# Designing a minibinder against PqqD

The target is the pyrroloquinoline quinone biosynthesis peptide chaperone PqqD, from Comamonadaceae.

Target sequence: MSPPETAFPDLTETPALPRLSRRLRLQYEPAQGRWVLLYPEGMVQLNDSAAEILRRCDGRHTVADIVGELEALFDTRGIATQVQSLIDEGTRRGWLD

Starting binder sequence: SNFMSDNYDMLYVLRFVWRSARKIAKKYGLSEKEEEELAKELLKMVEEYGLDYAKEFVEKLLN

Folding the sequences together gives this model.
Amino acid sequence: MSPPETAFPDLTETPALPRLSRRLRLQYEPAQGRWVLLYPEGMVQLNDSAAEILRRCDGRHTVADIVGELEALFDTRGIATQVQSLIDEGTRRGWLD
Amino acid sequence: SNFMSDNYDMLYVLRFVWRSARKIAKKYGLSEKEEEELAKELLKMVEEYGLDYAKEFVEKLLN
């Protein structure tokens, strides 16, 4: 639609080796049966796929590395677009640097 | 958002789809290409009619 401009450009680029922000902690909550992402002022409940992706965002894996590991672990294929999208969104939210 | 939705967790759905396609391909002697096409059709079925519907369809083919 309009430029443009830009009003809403995504100026945050996904890093080559995504890393969970040091202000956040990823934790499994047995009482809820879910992974949660803890930050200083709250928490977010995650689905299992998000947790598996974020657990591998440690500054030592490329997106391609994460895709390959998860495809092997979950005996699946074709997840690259979804993994990339989730990491891009995490970067935009400031959850990954 | 993909982070928090309980609907159709992507790893779970895609694992079901590929494992089901593999099982059907083994039972009916399908080629690797036919297995891939079946997986794509199963994914469309999940997207259009839901995971439970696709599970029932696969179960009828395997049993």

All structures and binding effects here come from computation rather than measurement, so they may be mistaken.

(1) Q: The starting design is the reference until a variant beats it. Its loop residue M4 rests on target V44, and S5 grazes target N47. What does M4W/S5N do? A: Predicted binding is essentially unchanged, so the reference stays. W4 reaches a largely hydrophobic target patch including L54, L86 and W95, and N5 hydrogen-bonds to target R34. W4 also takes over the backbone pairing with target N47 from binder F3, so gains and losses may cancel.

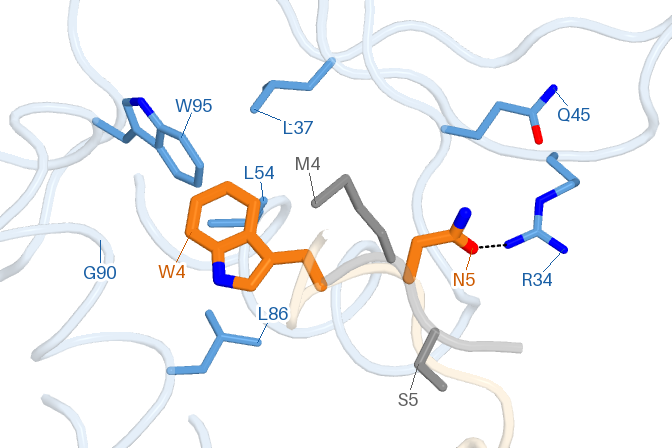
M4W/S5N near target R34, Q45, L54, L86 and W95, with old side chains gray, new ones orange and target residues blue. The close-ups each come from a single predicted structure, whose polar contacts are dashed; some don't hold up in repeat predictions, and the text doesn't count them.

(2) Q: In the binder's first helix, L11 nestles among target S49, E52, L70, F74 and I79, while W18 lies against target R77. How does L11F/W18Y fare? A: It comes out behind in the prediction, with no reliable placement on the target. Phenylalanine may crowd the leucine's site, or tyrosine may cover R77 less well.

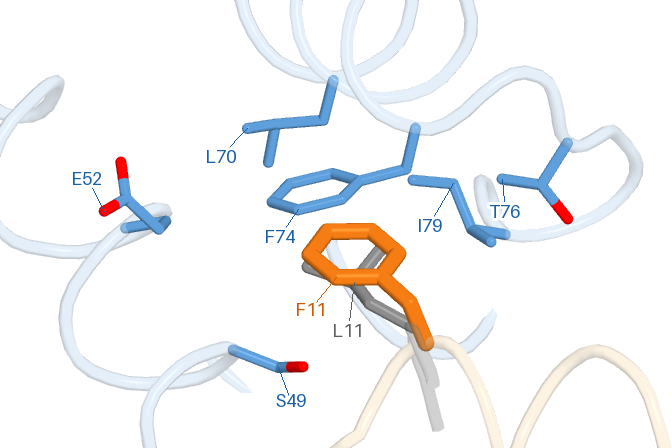
L11F with target S49, E52, L70, F74, T76 and I79.

(3) Q: Binder M4 touches target V44, and M10, in the first helix, touches target Q82 and V83. What follows from M4T/M10F? A: Predicted affinity rises, and this variant becomes the reference. T4 only skims the target, while F10 keeps the methionine's partners and adds target S49, I53 and I79, with a backbone hydrogen bond to S49. The ring plausibly fills this hydrophobic site more fully, although the paired replacements share the result.

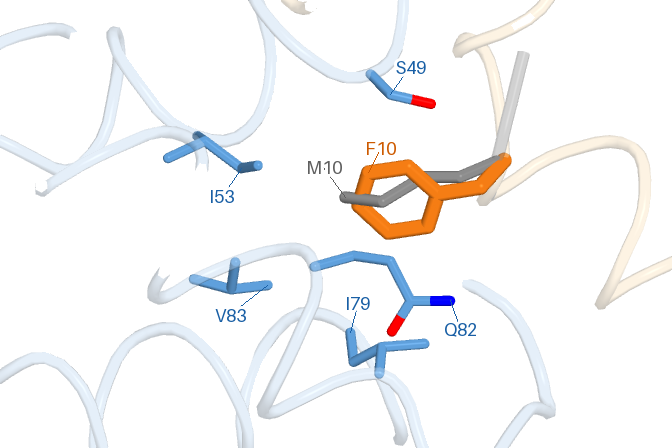
M10F with target S49, I53, I79, Q82 and V83.

(4) Q: Binder T4 brushes target V44, Q45 and N47, and Y12, in the first helix, leans on target D48 and F74. What happens with T4N/Y12K? A: Predicted binding is sharply reduced. No dependable bound structure emerges, so contacts cannot show which replacement is responsible.

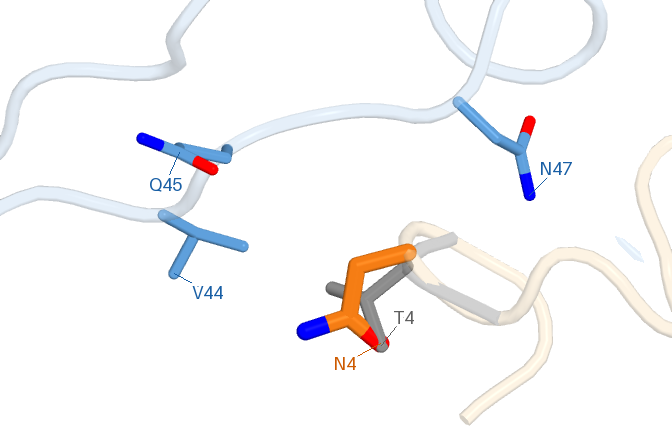
T4N beside target V44, Q45 and N47.

(5) Q: In the binder's opening loop, F3 sits against a target patch including L54, L86 and W95, while D9 hydrogen-bonds to target S49 and the backbone of D48. What is the effect of F3L/D9K? A: The modelled interface deteriorates badly, and the binder's position becomes uncertain. Leucine offers less surface than phenylalanine, and lysine's side chain cannot accept hydrogen bonds as aspartate's does; either could matter.

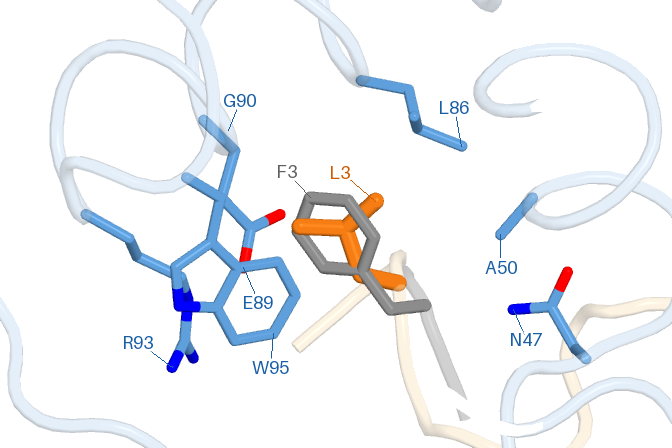
F3L with target N47, A50, L86, E89, R93 and W95.

(6) Q: Binder Y12 contacts target D48 and F74, and R15, a helical turn later, also rests on F74. How does Y12R/R15L compare with the reference? A: Predicted affinity is much lower, with no trustworthy complex to inspect. Changing both neighbours of F74 together may disturb the fit around that ring.

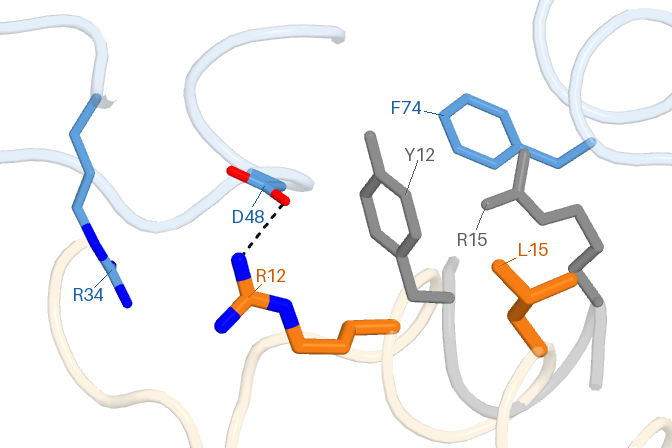
Y12R/R15L with target R34, D48 and F74.

(7) Q: Binder D9 hydrogen-bonds to target D48 and S49, and L11 lies against target L70, F74 and I79. What comes of D9H/L11K? A: The variant comes out far behind in the prediction and finds no convincing binding position. A charge among hydrophobic side chains is probably costly, and histidine may not reproduce the aspartate's bonds.

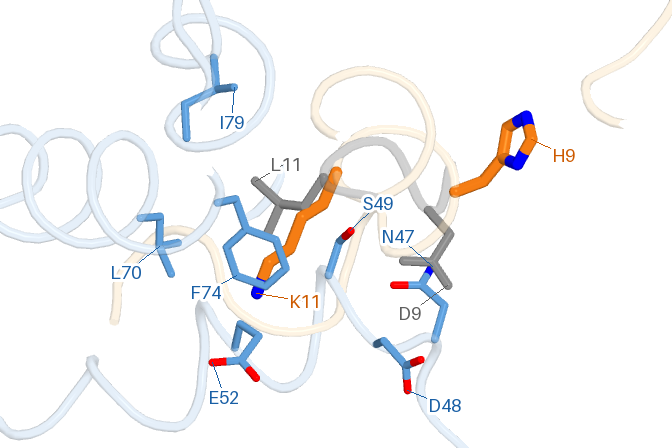
D9H/L11K overlaid on the earlier design's pose, with target D48, S49, L70, F74 and I79.

(8) Q: Binder F3 covers the target patch around L86 and W95, and S5 makes a backbone hydrogen bond to target N47. Where does F3V/S5L land? A: Predicted affinity falls. V3 makes only glancing contact with target V44, Q45 and R93, L5 settles against W95, and binder N2 loses its bond to N47. The leucine apparently cannot make up for the missing aromatic ring.

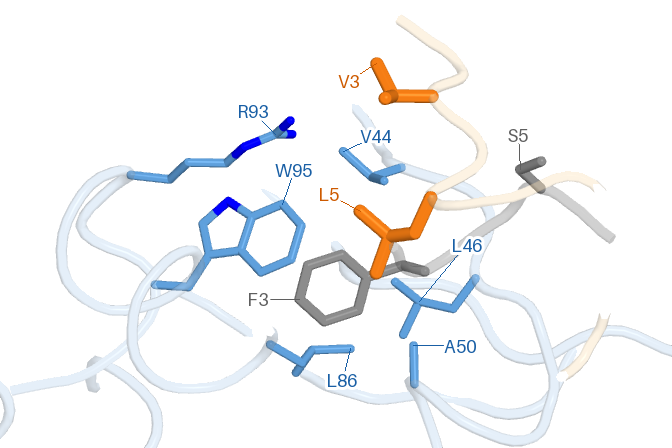
F3V/S5L with the old binder overlaid on the new pose, near target V44, L86, R93 and W95.

(9) Q: Binder L14, in the first helix, lightly touches target T76, R77, I79 and Q82. What does L14F change? A: The modelled interface improves greatly, making this the new reference. F14 presses against target G78, I79 and Q82 and forms a backbone hydrogen bond to T76. Binder Y12, R15 and W18 gain hydrogen bonds to target D48, T76 and R77, respectively. This lone replacement earns the credit, probably because the larger ring closes a gap and seats the helix against the target loop.

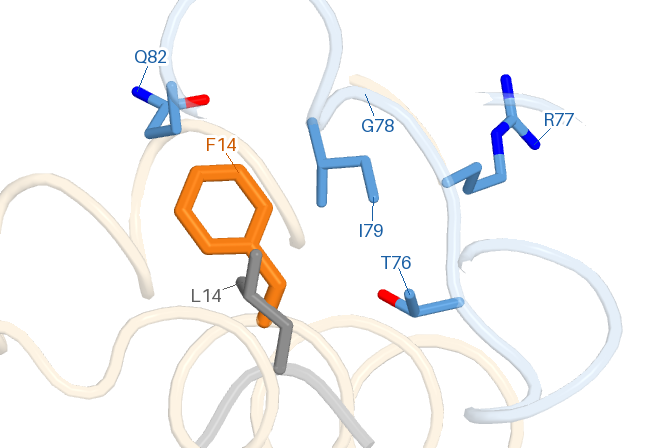
L14F with target T76, R77, G78, I79 and Q82.

(10) Q: Binder F10 contacts target S49, I53, I79, Q82 and V83, while Y12 bonds to target D48 and touches F74. What about F10M/Y12K? A: Predicted affinity falls steeply. M10 keeps the backbone bond to S49 but lies against only Q82 and V83, and K12 scarcely reaches S49. Poorer hydrophobic filling is a likely cause, though this variant alone cannot separate the replacements.

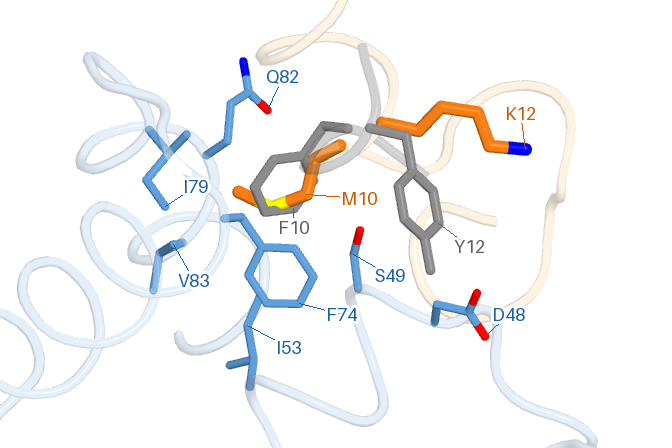
F10M/Y12K with target D48, S49, I53, F74, I79, Q82 and V83.

(11) Q: Binder R15 rests on target F74 and makes a backbone bond to T76; R19, further along the helix, forms a salt bridge with target D75. How does R15A/R19L do? A: Predicted binding is greatly reduced, and the docking arrangement is unresolved. Alanine offers little reach toward F74 and leucine cannot form a salt bridge, so both may contribute.

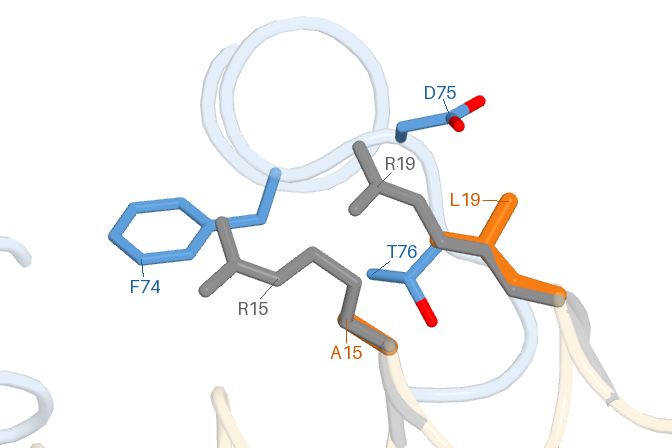
R15A/R19L overlaid on the earlier design's pose, with target F74, D75 and T76.

(12) Q: Binder S5 has a backbone bond to target N47, and L11 occupies the site lined by target E52, L70, F74 and I79. What results from S5N/L11D? A: Predicted affinity is far lower, without a credible bound arrangement. Aspartate would bring a negative charge into hydrophobic surroundings beside acidic E52, making it the likelier cause.

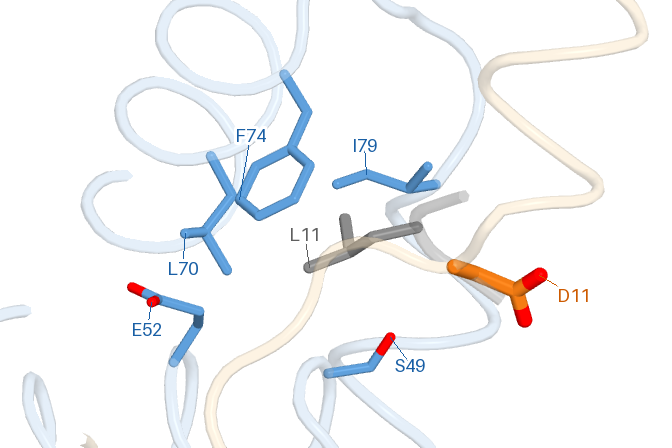
L11D overlaid on the earlier design's pose, with target S49, E52, L70, F74 and I79.

(13) Q: Binder Y12 hydrogen-bonds to target D48 and leans on F74. What does Y12K do alone? A: Predicted binding is about the same, and the reference keeps Y12. K12 makes no lasting target contact, so the tyrosine's contacts appear dispensable. This points to F10M as the main cost in variant 10 and, less directly because the reference differs, to T4N in variant 4.

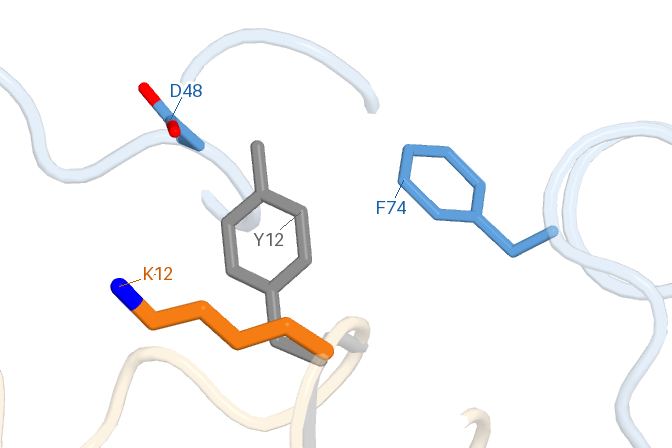
Y12K beside target D48 and F74.

(14) Q: At the binder's tip, S1 grazes target R93, while D9 bonds to the backbone of target D48 and S49. How is S1V/D9E received? A: The modelled interface deteriorates severely, leaving no well-defined complex. Since S1 contributes little contact, suspicion falls on D9E: glutamate keeps the charge, but its extra length may misalign the hydrogen bonds.

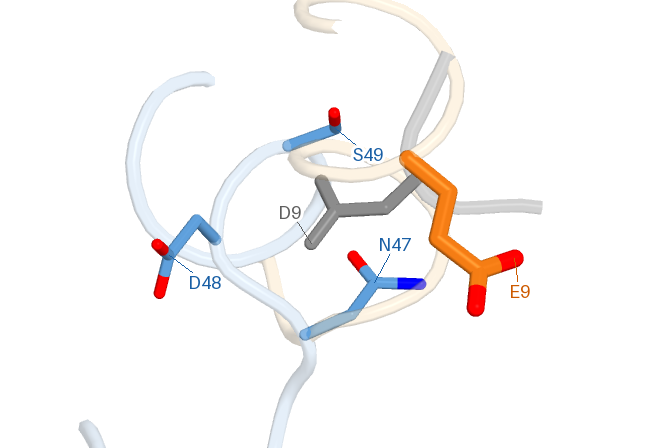
D9E overlaid on the earlier design's pose, with target N47, D48 and S49.

(15) Q: Binder D9 engages target N47, D48 and S49, and neighbouring F10 reaches target I53, I79 and V83. What does D9F/F10I bring? A: It comes out a long way behind in the prediction, and the binder cannot be placed reliably. Phenylalanine lacks the aspartate's hydrogen-bonding oxygens, and the shorter, branched isoleucine may underfill the site of F10.

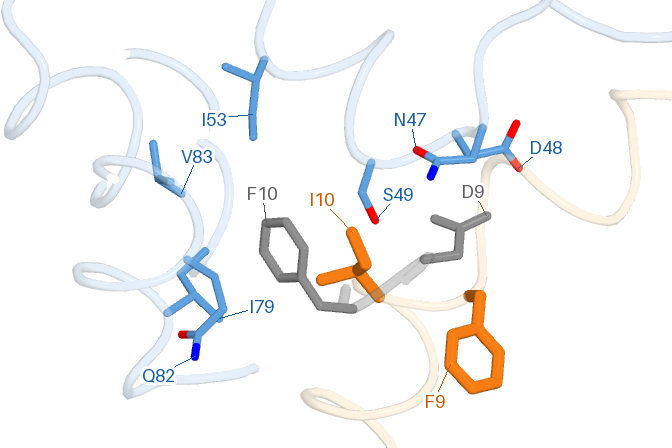
D9F/F10I overlaid on the earlier design's pose, with target D48, S49, I53, I79 and V83.

(16) Q: Binder loop residue D6 forms a salt bridge with target R34, and D9 bonds to target D48 and S49. What is the outcome of D6Y/D9T? A: Predicted affinity falls sharply, and no clear binding mode appears. Tyrosine cannot keep the salt bridge, and threonine's hydroxyl is probably a poor substitute for a carboxylate.

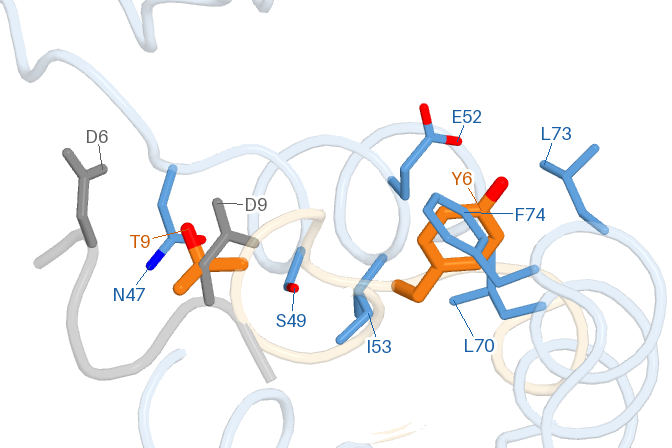
D6Y/D9T overlaid on the earlier design's pose, with target N47, S49, E52, I53, L70, L73 and F74.

(17) Q: Binder L11 meets target L70, F74 and I79, and R19 pairs with target D75. How does L11T/R19M turn out? A: Predicted binding is strongly reduced, with the bound geometry left in doubt. Smaller, more polar threonine may leave the hydrophobic site partly empty, while methionine has no charge to offer D75.

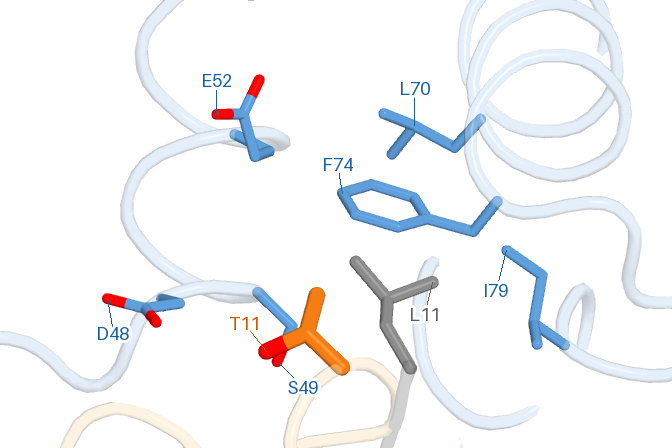
L11T with target D48, S49, E52, L70, F74 and I79.

(18) Q: Binder loop residue N7 has no persistent target contact, while R15 rests on target F74 and makes a backbone bond to T76. What does N7K/R15Q do? A: Predicted affinity is higher, and the variant becomes the reference. K7 likewise finds no regular partner. Q15 stays against F74 and hydrogen-bonds to its backbone instead of to T76, which binder F14 now lies against. Glutamine's amide may suit this spot better, though an indirect contribution from K7 cannot be excluded.

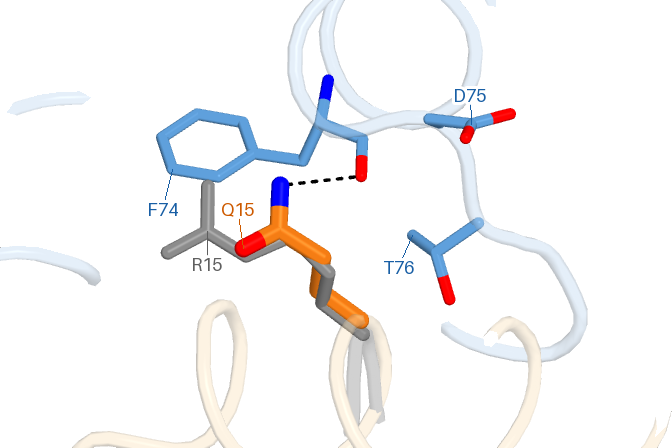
R15Q with target F74, D75 and T76.

The best design overall is variant 18, which carries M4T/N7K/M10F/L14F/R15Q. It comes out far ahead of the start in the prediction, and its interface is modelled with confidence.

Final binder sequence: SNFTSDKYDFLYVFQFVWRSARKIAKKYGLSEKEEEELAKELLKMVEEYGLDYAKEFVEKLLN

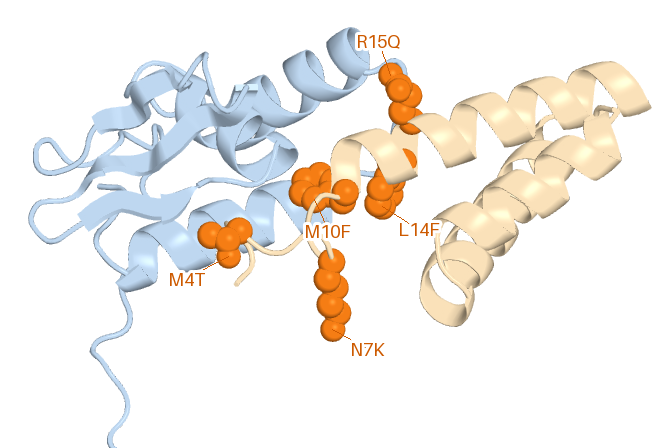
The whole final complex, with the target pale blue, the binder pale orange and side chains that differ from the start as orange spheres.

Against this target, the predictions favor large hydrophobic side chains at binder positions 3, 10, 11 and 14. F3 covers target L54, L86 and W95, while F10, L11 and F14 gather around target I79. Phenylalanine at 14 has the most direct support, and phenylalanine appears preferable to methionine at 10. Bulk is not favored everywhere: at 11, every variant replacing leucine comes out behind, even with phenylalanine, though each carries another replacement.

Around this core, the predictions favor well-placed polar groups. The binder's opening loop makes backbone bonds with target N47, and D9 bonds to the start of the target helix at D48 and S49. Aspartate seems to suit that spot despite the like charge nearby, since all the paired variants replacing it fall far behind. Further along, the favored design sets Q15 against target F74, W18 against target R77 and positively charged R19 against target D75, whereas position 12 tolerates lysine.

The predictions argue against shrinking F3 or F10, putting polar or charged side chains at 11, altering the length or chemistry of D9, and removing the charge at 19. These cautions rest on paired replacements, so each remains an inference.